Engineer: The target is CP97 from Pseudomonas: MNIDDDIYVPRLLAEGHLPEGRTLRDYFIAHAPAEPQGWFQPRMPEEPLKKFGGDNGVEYSTFREAKEAGSNSFTQLNVEETENWKREFDKQRYVQWPLAWADAILEARRAATAGKKTPT

The starting minibinder is: SPAEALQKLKEIVEEQLKASGGKKSLYINLDDAYKVIKKYAPNASDDEIEEIMNELIDFVNALLA

Here is the predicted structure of the unmutated complex.
């Protein structure tokens, strides 16, 4: 079994616990790059579809639908809903990034040790 | 091109906002929008037209925010 030389992990602890109850994962979370990288996609509820309104408050799903109906106007009805989703996405991109970074490192470490024989 | 059509539509919306004195309600005539799209992006597919209009709506909402 390879025990990593982590800053917080005493060599006498075989379970990966830190002296203060912190894990190796917690260390990588704390040291994540500040800016999320392009491969990261935050976990989010499904993005709400825009709902559009035309003349007399008639609802349409698409521009083509509204045009084929002969509507003179075209506005979005659920602006607050879609804007709230975008703001939450921006937040979650930064909030979730350190966890995703740590998980990627831990997975790479597991892959690097996968070929070693046990019980060595 | 779709980018040229979108830019022209944005210019029209900005002029409408100035003419309205900054009111929080902007409407685009659908026939006029379609004519602009066909003038500047005559080969745009239906999906490309929908994307142009979605981006325009996002732009309008940002202006009114």
């Amino acid at each position: 079994m390879n025990i990593d030389d982590d800053i917080y992990v005493p060599r006498l602890l075989a379970e990966g616990h830190l002296p203060e109850g912190r894990t190796l994962r917690d260390y990588f979370i704390a040291h994540a790059p500040a800016e999320p990288q392009g491969w990261f996609q935050p976990r989010m509820p499904e993005e709400p579809l825009k709902k559009f309104g035309g003349d007399n408050g008639v609802e349409y799903s698409t521009f083509r639908e509204a045009k084929e109906a002969g509507s003179n106007s075209f506005t979005q009805l659920n602006v607050e809903e879609t804007e709230n989703w975008k703001r939450e996405f921006d937040k979650q991109r930064y909030v979730q990034w350190p966890l995703a970074w740590a998980d990627a490192i831990l997975e790479a470490r597991r892959a690097a040790t996968a070929g070693k024989k046990t019980p060595t | 091109s779709p980018a040229e059509a979108l830019q022209k539509l944005k210019e029209i919306v900005e002029e409408q906002l100035k003419a309205s004195g900054g009111k929080k309600s902007l409407y685009i005539n659908l026939d006029d929008a379609y004519k602009v799209i066909k003038k500047y992006a005559p080969n745009a597919s239906d999906d490309e037209i929908e994307e142009i209009m979605n981006e325009l709506i996002d732009f309008v909402n940002a202006l009114l925010a």

All structures and binding outcomes here are computed, not measured.

Binder E50, in helix 3, rests against target T62 and F63 and hydrogen-bonds to the backbone of F63 and R64. Can I order E50K without losing binding?

Analyst: No, predicted binding drops sharply, and no reliable complex emerges. Glutamate probably caps the exposed backbone NH groups at the start of a target helix, which lysine cannot do.

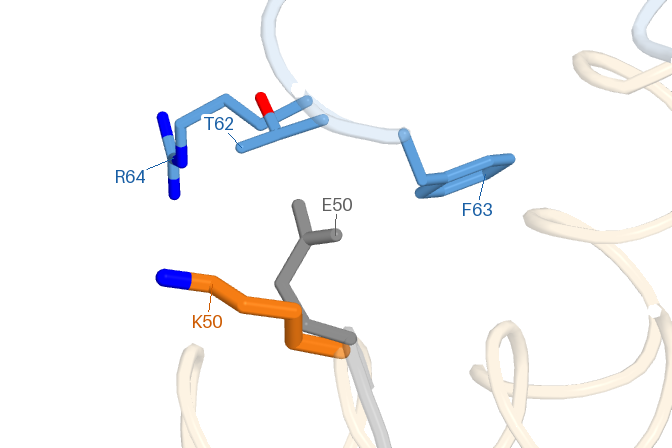
E50K overlaid on the baseline pose near target T62, F63 and R64, with the old side chain gray, the new one orange and target residues blue. Only one of the repeated predictions is pictured each time, with dashes for its possible hydrogen bonds; only those that persist from model to model count as bonds in the text.

Engineer: Would E50Y, replacing that same glutamate, bind less well than the baseline?

Analyst: Yes, far less well in the prediction, with no dependable pose. Tyrosine can hydrogen-bond, but it is bulky and uncharged, so probably a poor cap.

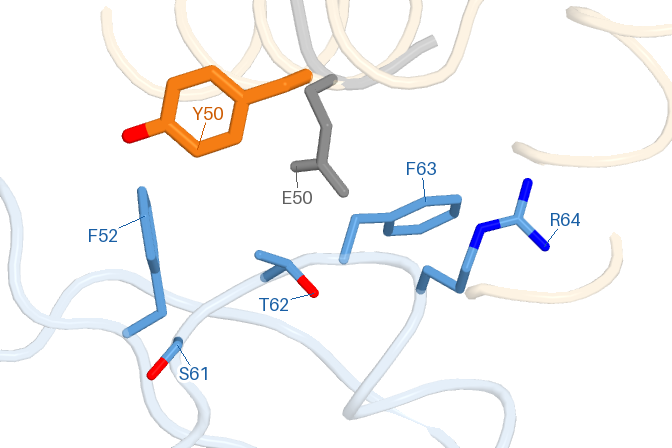
E50Y near target T62, F63 and R64.

Engineer: Binder I57, in helix 3, lies against target K50, F52 and F74. How does I57N change binding?

Analyst: It boosts predicted binding and becomes the baseline. Asparagine keeps the F52 contact and hydrogen-bonds to target Q76, which may outweigh the lost packing.

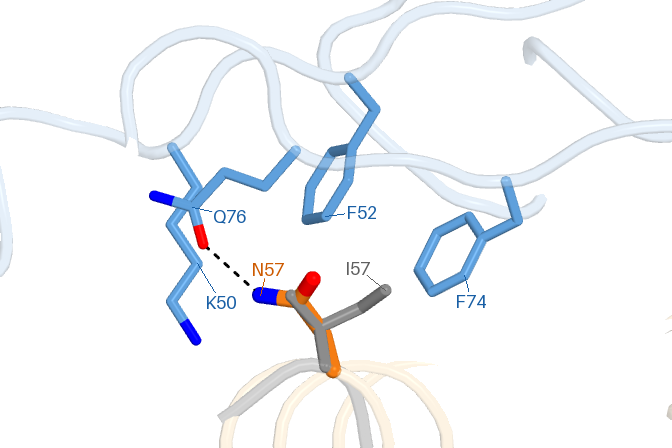
I57N among target K50, F52, F74 and Q76.

Engineer: Binder D46, also in helix 3, touches target R64. Does D46W tend to improve or spoil binding?

Analyst: It improves modelled binding, so it carries forward too. Tryptophan contacts target F63 as well as R64, and its broad ring probably buries more surface.

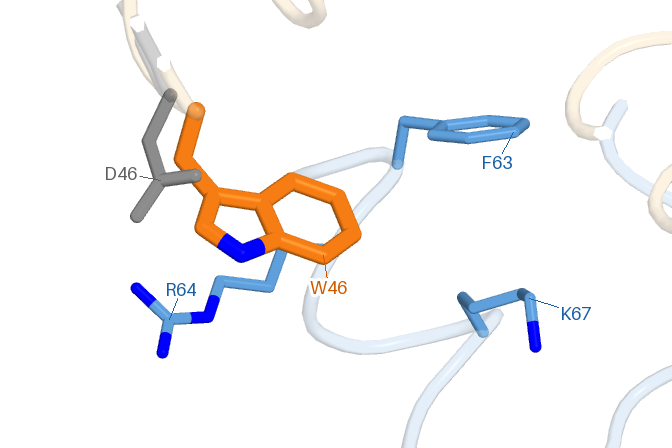
D46W beside target F63, R64 and K67.

Engineer: Binder L30, in helix 2, nestles among target F63, A66, K67 and S71 through F74, with a backbone hydrogen bond to N72. Is L30I an upgrade?

Analyst: No, it's a predicted sideways move, and the baseline stays. Isoleucine keeps all those contacts, suggesting the pocket accepts either similarly sized hydrophobe.

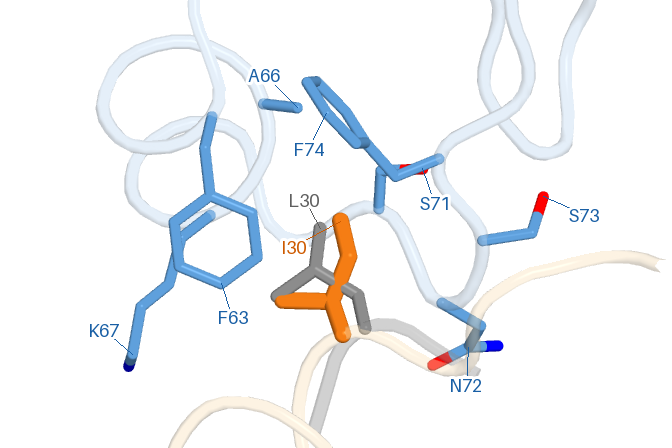
L30I among target F63, A66 and F74.

Engineer: Binder Y27 contacts target N72 and S73, L30 fills its pocket, W46 covers F63 and R64, and N61 meets Q76 and V79. Is it safe for binding to order Y27A, L30W, W46E and N61D together?

Analyst: No, expect a steep drop; the placement becomes uncertain. Tryptophan may overfill the pocket while glutamate gives up the ring packing, but no single substitution can be blamed.

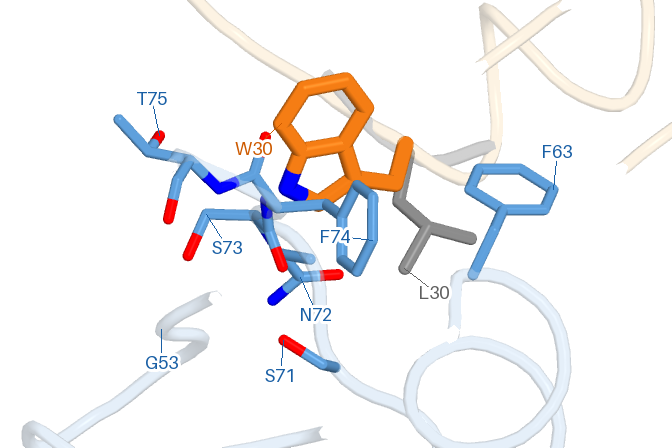
L30W overlaid on the baseline pose near target F63 and F74.

Engineer: Binder Y27, in a loop, touches target S73 and hydrogen-bonds to the N72 backbone. Would Y27L alone bind less well?

Analyst: No, about as well by prediction, and it isn't kept. Leucine makes no lasting target contact, so tyrosine's interactions seem dispensable.

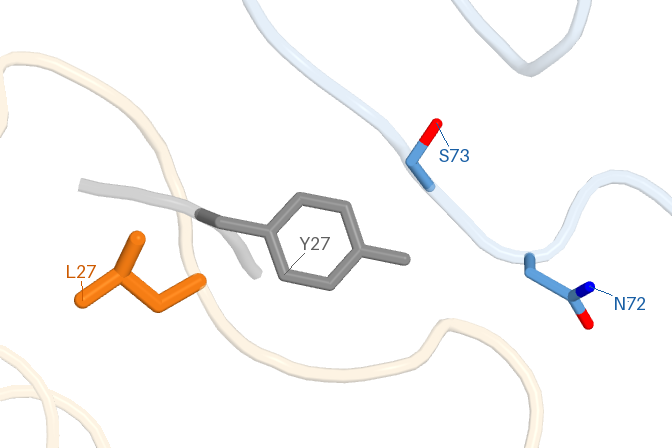
Y27L beside target N72 and S73.

Engineer: What does L30S do to binding, replacing the leucine between target F63 and F74?

Analyst: It severely erodes predicted binding, leaving no trustworthy pose. Small, polar serine probably leaves the hydrophobic pocket underfilled.

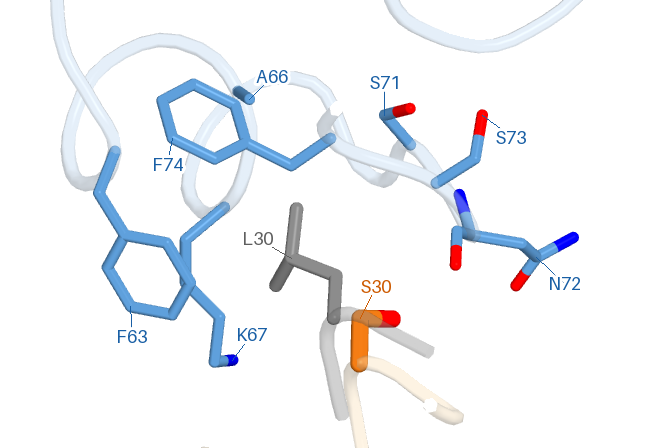
L30S overlaid on the baseline pose among target F63, A66 and F74.

Engineer: Binder I28 grazes target N72 through F74, and N54 hydrogen-bonds to target K50. Do I28F and N54W, with L30Y in the pocket and W46F over F63 and R64, help or hurt?

Analyst: They hurt badly in the model, which finds no convincing complex. Three new aromatic rings could crowd the interface, though the effects can't be separated.

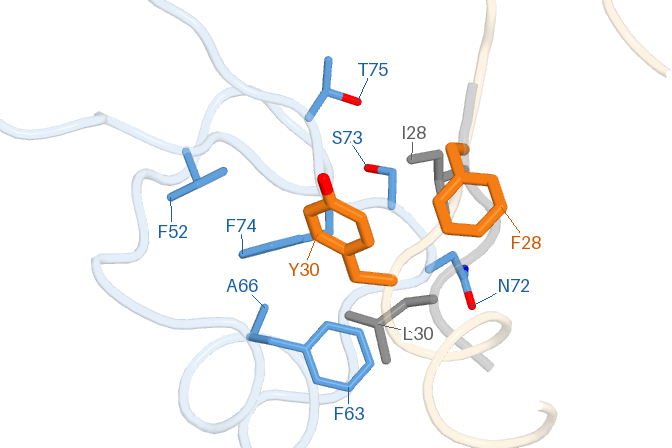
L30Y and I28F overlaid on the baseline pose near target F63 and F74.

Engineer: Is I28K alone an upgrade, at that loop position skimming target N72 through F74?

Analyst: No, it's a large predicted downgrade, with no settled pose. Such light contacts don't explain it; perhaps isoleucine supports the binder's own loop.

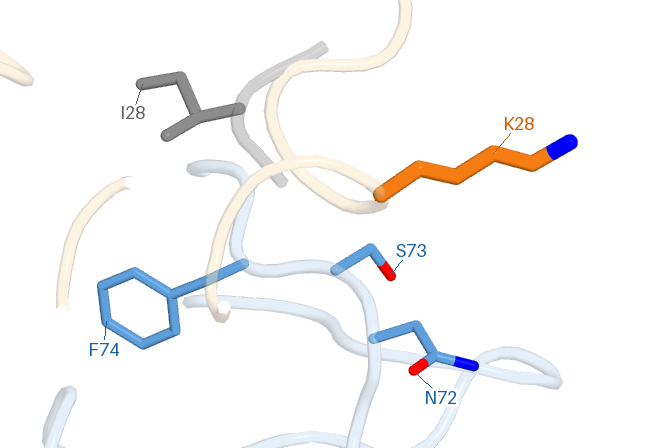
I28K overlaid on the baseline pose beside target N72, S73 and F74.

Engineer: Binder I49 touches target F63, and D58 forms salt bridges with target K50 and K86. Can I order I49V and D58N, plus L30H in the pocket and N61A beside Q76, and keep binding?

Analyst: No, binding likely plummets, as the model cannot place the binder reliably. A more polar pocket residue, a lost charge and a lost hydrogen bond could all contribute.

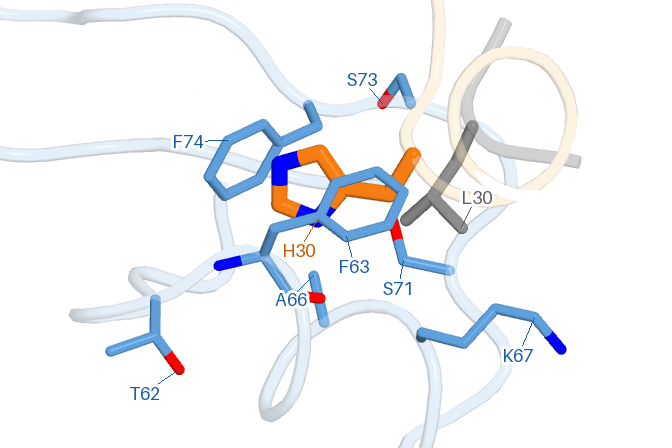
L30H overlaid on the baseline pose among target F63, A66 and F74.

Engineer: Would E50D bind less well, shortening the binder acid that meets the backbone of target F63 and R64?

Analyst: No, predicted binding is similar, so the baseline stands. Aspartate loses the F63 packing but keeps both backbone hydrogen bonds, suggesting the carboxylate is what matters.

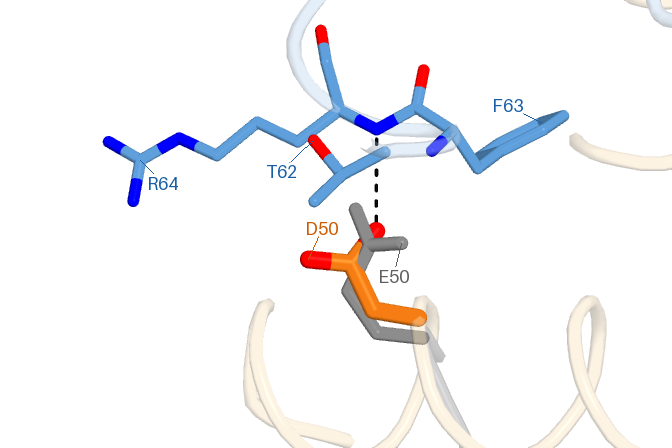
E50D beside target T62, F63 and R64.

Engineer: Binder A33 brushes target F63, while N57 and N61 both hydrogen-bond to Q76. What do A33I, N57R and N61R, with L30F in the pocket, do to binding?

Analyst: They greatly weaken it in the prediction, and no clear pose remains. Crowding around F63 is plausible, as is repulsion between the arginines and target lysines.

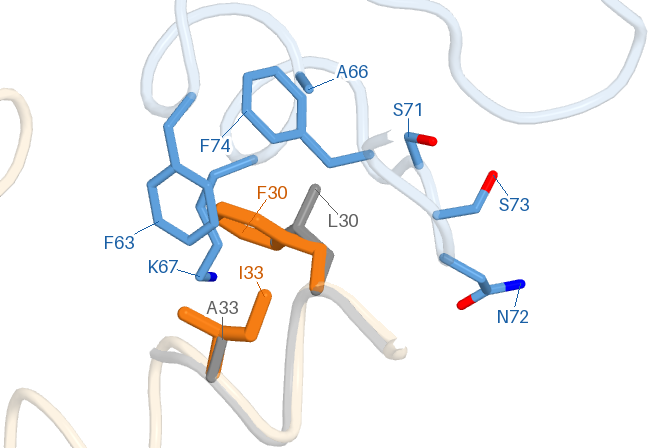
L30F and A33I overlaid on the baseline pose near target F63 and F74.

Engineer: Binder N29 lightly touches target N72, I49 meets F63, E50 caps the target helix, and N54 bonds to target K50. Do N29T, I49V, E50L and N54E improve or spoil binding?

Analyst: They spoil predicted binding heavily, with no credible complex. Leucine cannot supply the cap, which fits the earlier substitutions there, though the others may contribute.

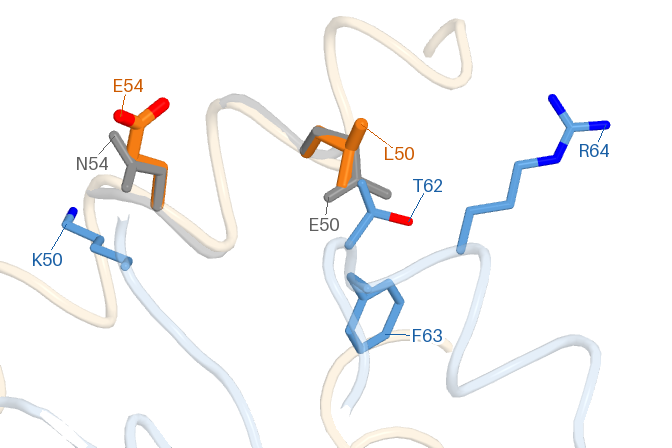
E50L and N54E overlaid on the baseline pose near target K50, F63 and R64.

Engineer: Binder Y34, in helix 2, leans on target F63 and K67. Is Y34L an upgrade when joined by I28V near F74, I49L at F63 and N54D at target K50?

Analyst: No, it's a major computed downgrade, and the pose is unreliable. Reshaping the packing around F63 may be costly, but the cause isn't isolated.

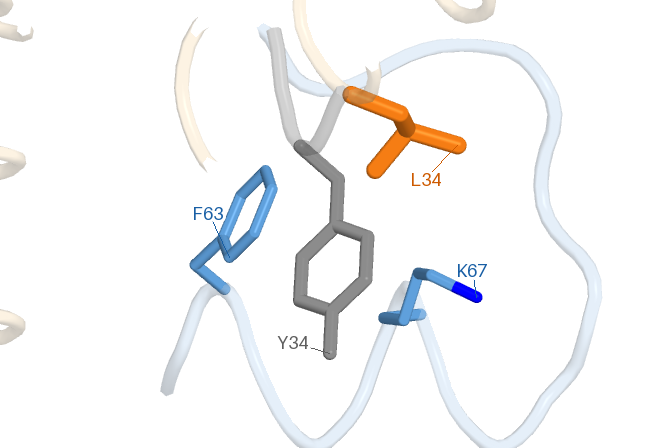
Y34L overlaid on the baseline pose beside target F63 and K67.

Engineer: Can I order L30W in the pocket, W46E over target F63 and R64, N54D at target K50 and N61D at Q76 without losing binding?

Analyst: No, a large loss is predicted, without a dependable pose. The acids might suit this lysine- and arginine-bearing surface, but apparently can't make up for the combined disruption.

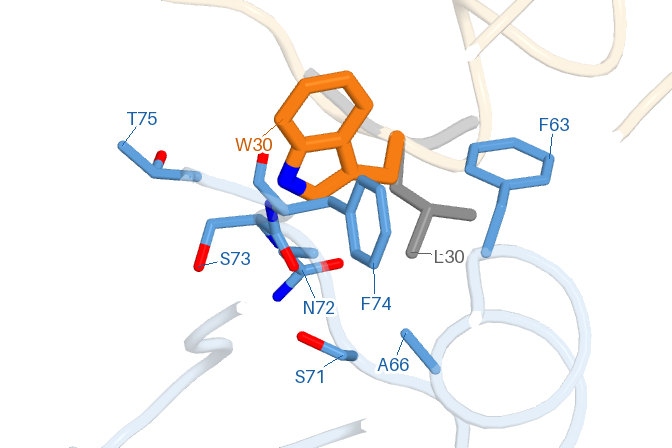
L30W overlaid on the baseline pose among target F63, A66 and F74.

Engineer: Binder N57 touches and hydrogen-bonds to target Q76. Would reverting it with N57I bind less well?

Analyst: No, about as well in the model, and asparagine stays. Isoleucine trades the hydrogen bond for packing on target K50, F52, F74 and Q76. The contacts don't explain why asparagine's earlier advantage vanishes with W46 present.

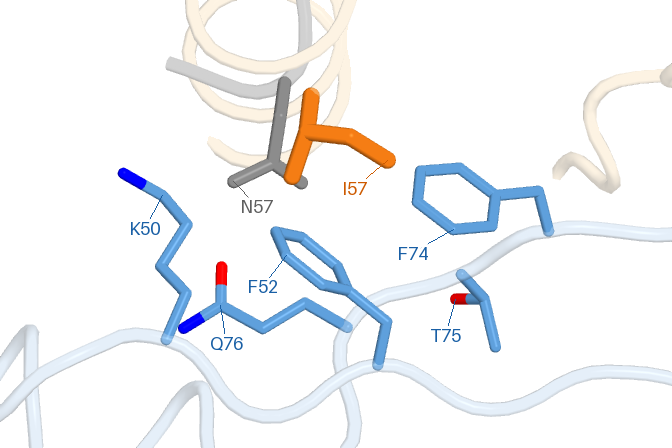
N57I among target K50, F52, F74 and Q76.

Engineer: How does binding change with Y27L beside target N72 and S73, L30I in the pocket, E50D at the cap and N57F beside Q76?

Analyst: Predicted binding rises, making this mutant the baseline. Binder F57 spreads across target K50, F52 and F74 through Q76, L27 touches S73 and T75, and I30 and D50 keep their roles. Binder L26 and I28 gain backbone hydrogen bonds to T75 and F74, and D31 pairs with K67, although N54 loses a hydrogen bond. The broader packing may help, but N57F never appears alone, so credit belongs to the set.

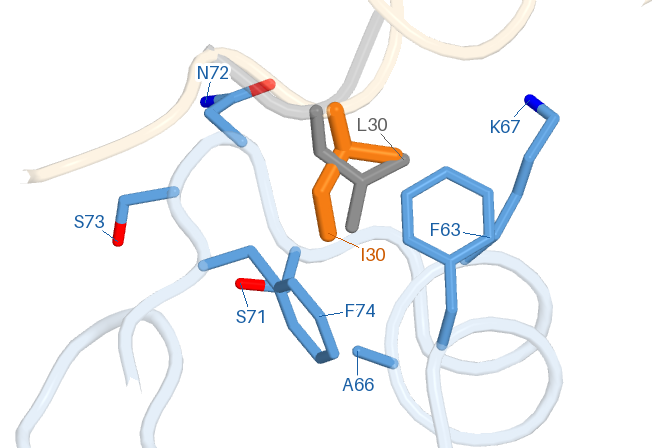
L30I among target F63, A66, K67 and F74.

Engineer: Binder L26 bonds through its backbone to target T75, W46 covers F63, R64 and K67, D50 caps the helix, and F57 spans the F52 patch. Do L26D, W46Y, D50L and F57L help or hurt?

Analyst: They hurt greatly by prediction, leaving the placement in doubt. Losing the cap is a likely contributor, possibly compounded by smaller side chains at 46 and 57.

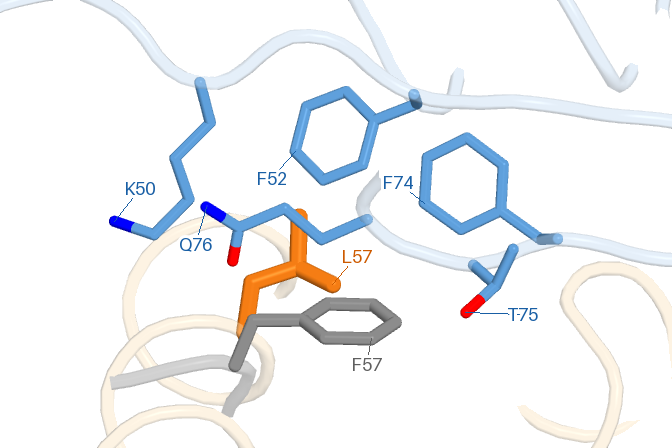
F57L overlaid on the baseline pose among target K50, F52, F74 and Q76.

Engineer: Which design comes out best?

Analyst: The one carrying Y27L, L30I, D46W, E50D and I57F relative to the start. It has a confidently modelled interface and far better predicted binding. Its sequence is: SPAEALQKLKEIVEEQLKASGGKKSLLINIDDAYKVIKKYAPNASWDEIDEIMNELFDFVNALLA

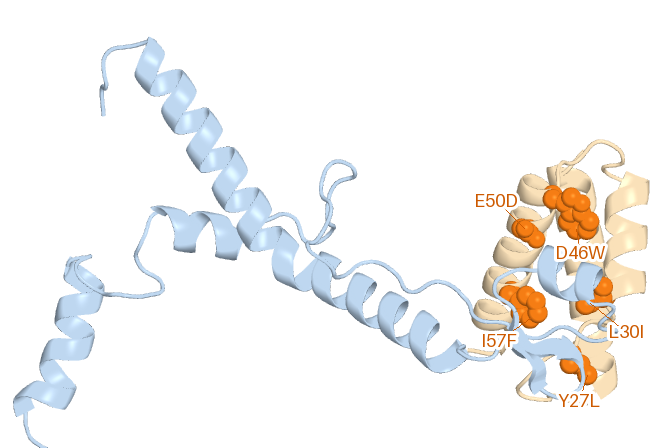
The final complex, with the target pale blue, the binder pale orange and side chains that differ from the start as orange spheres.

Engineer: What does this target want from a binder?

Analyst: The predictions favor a hydrophobic grip on target F63 and F74, with leucine or isoleucine at binder 30, tryptophan at 46, and Y34, I49 and M53 packed alongside. They favor aspartate or glutamate at binder 50 to cap the target helix.

Binder 57 accepts asparagine or isoleucine, and holds phenylalanine in the best design, while 27 takes tyrosine or leucine. Around the edges, that design pairs binder D31 and D58 with target lysines, N61 with Q76, and its loop backbone with target F74 and T75.

The predictions argue against lysine or tyrosine at binder 50, serine at 30 and lysine at 28. Leucine at 50 and aromatic rings at 30 also look unfavorable, though they appear only alongside other substitutions.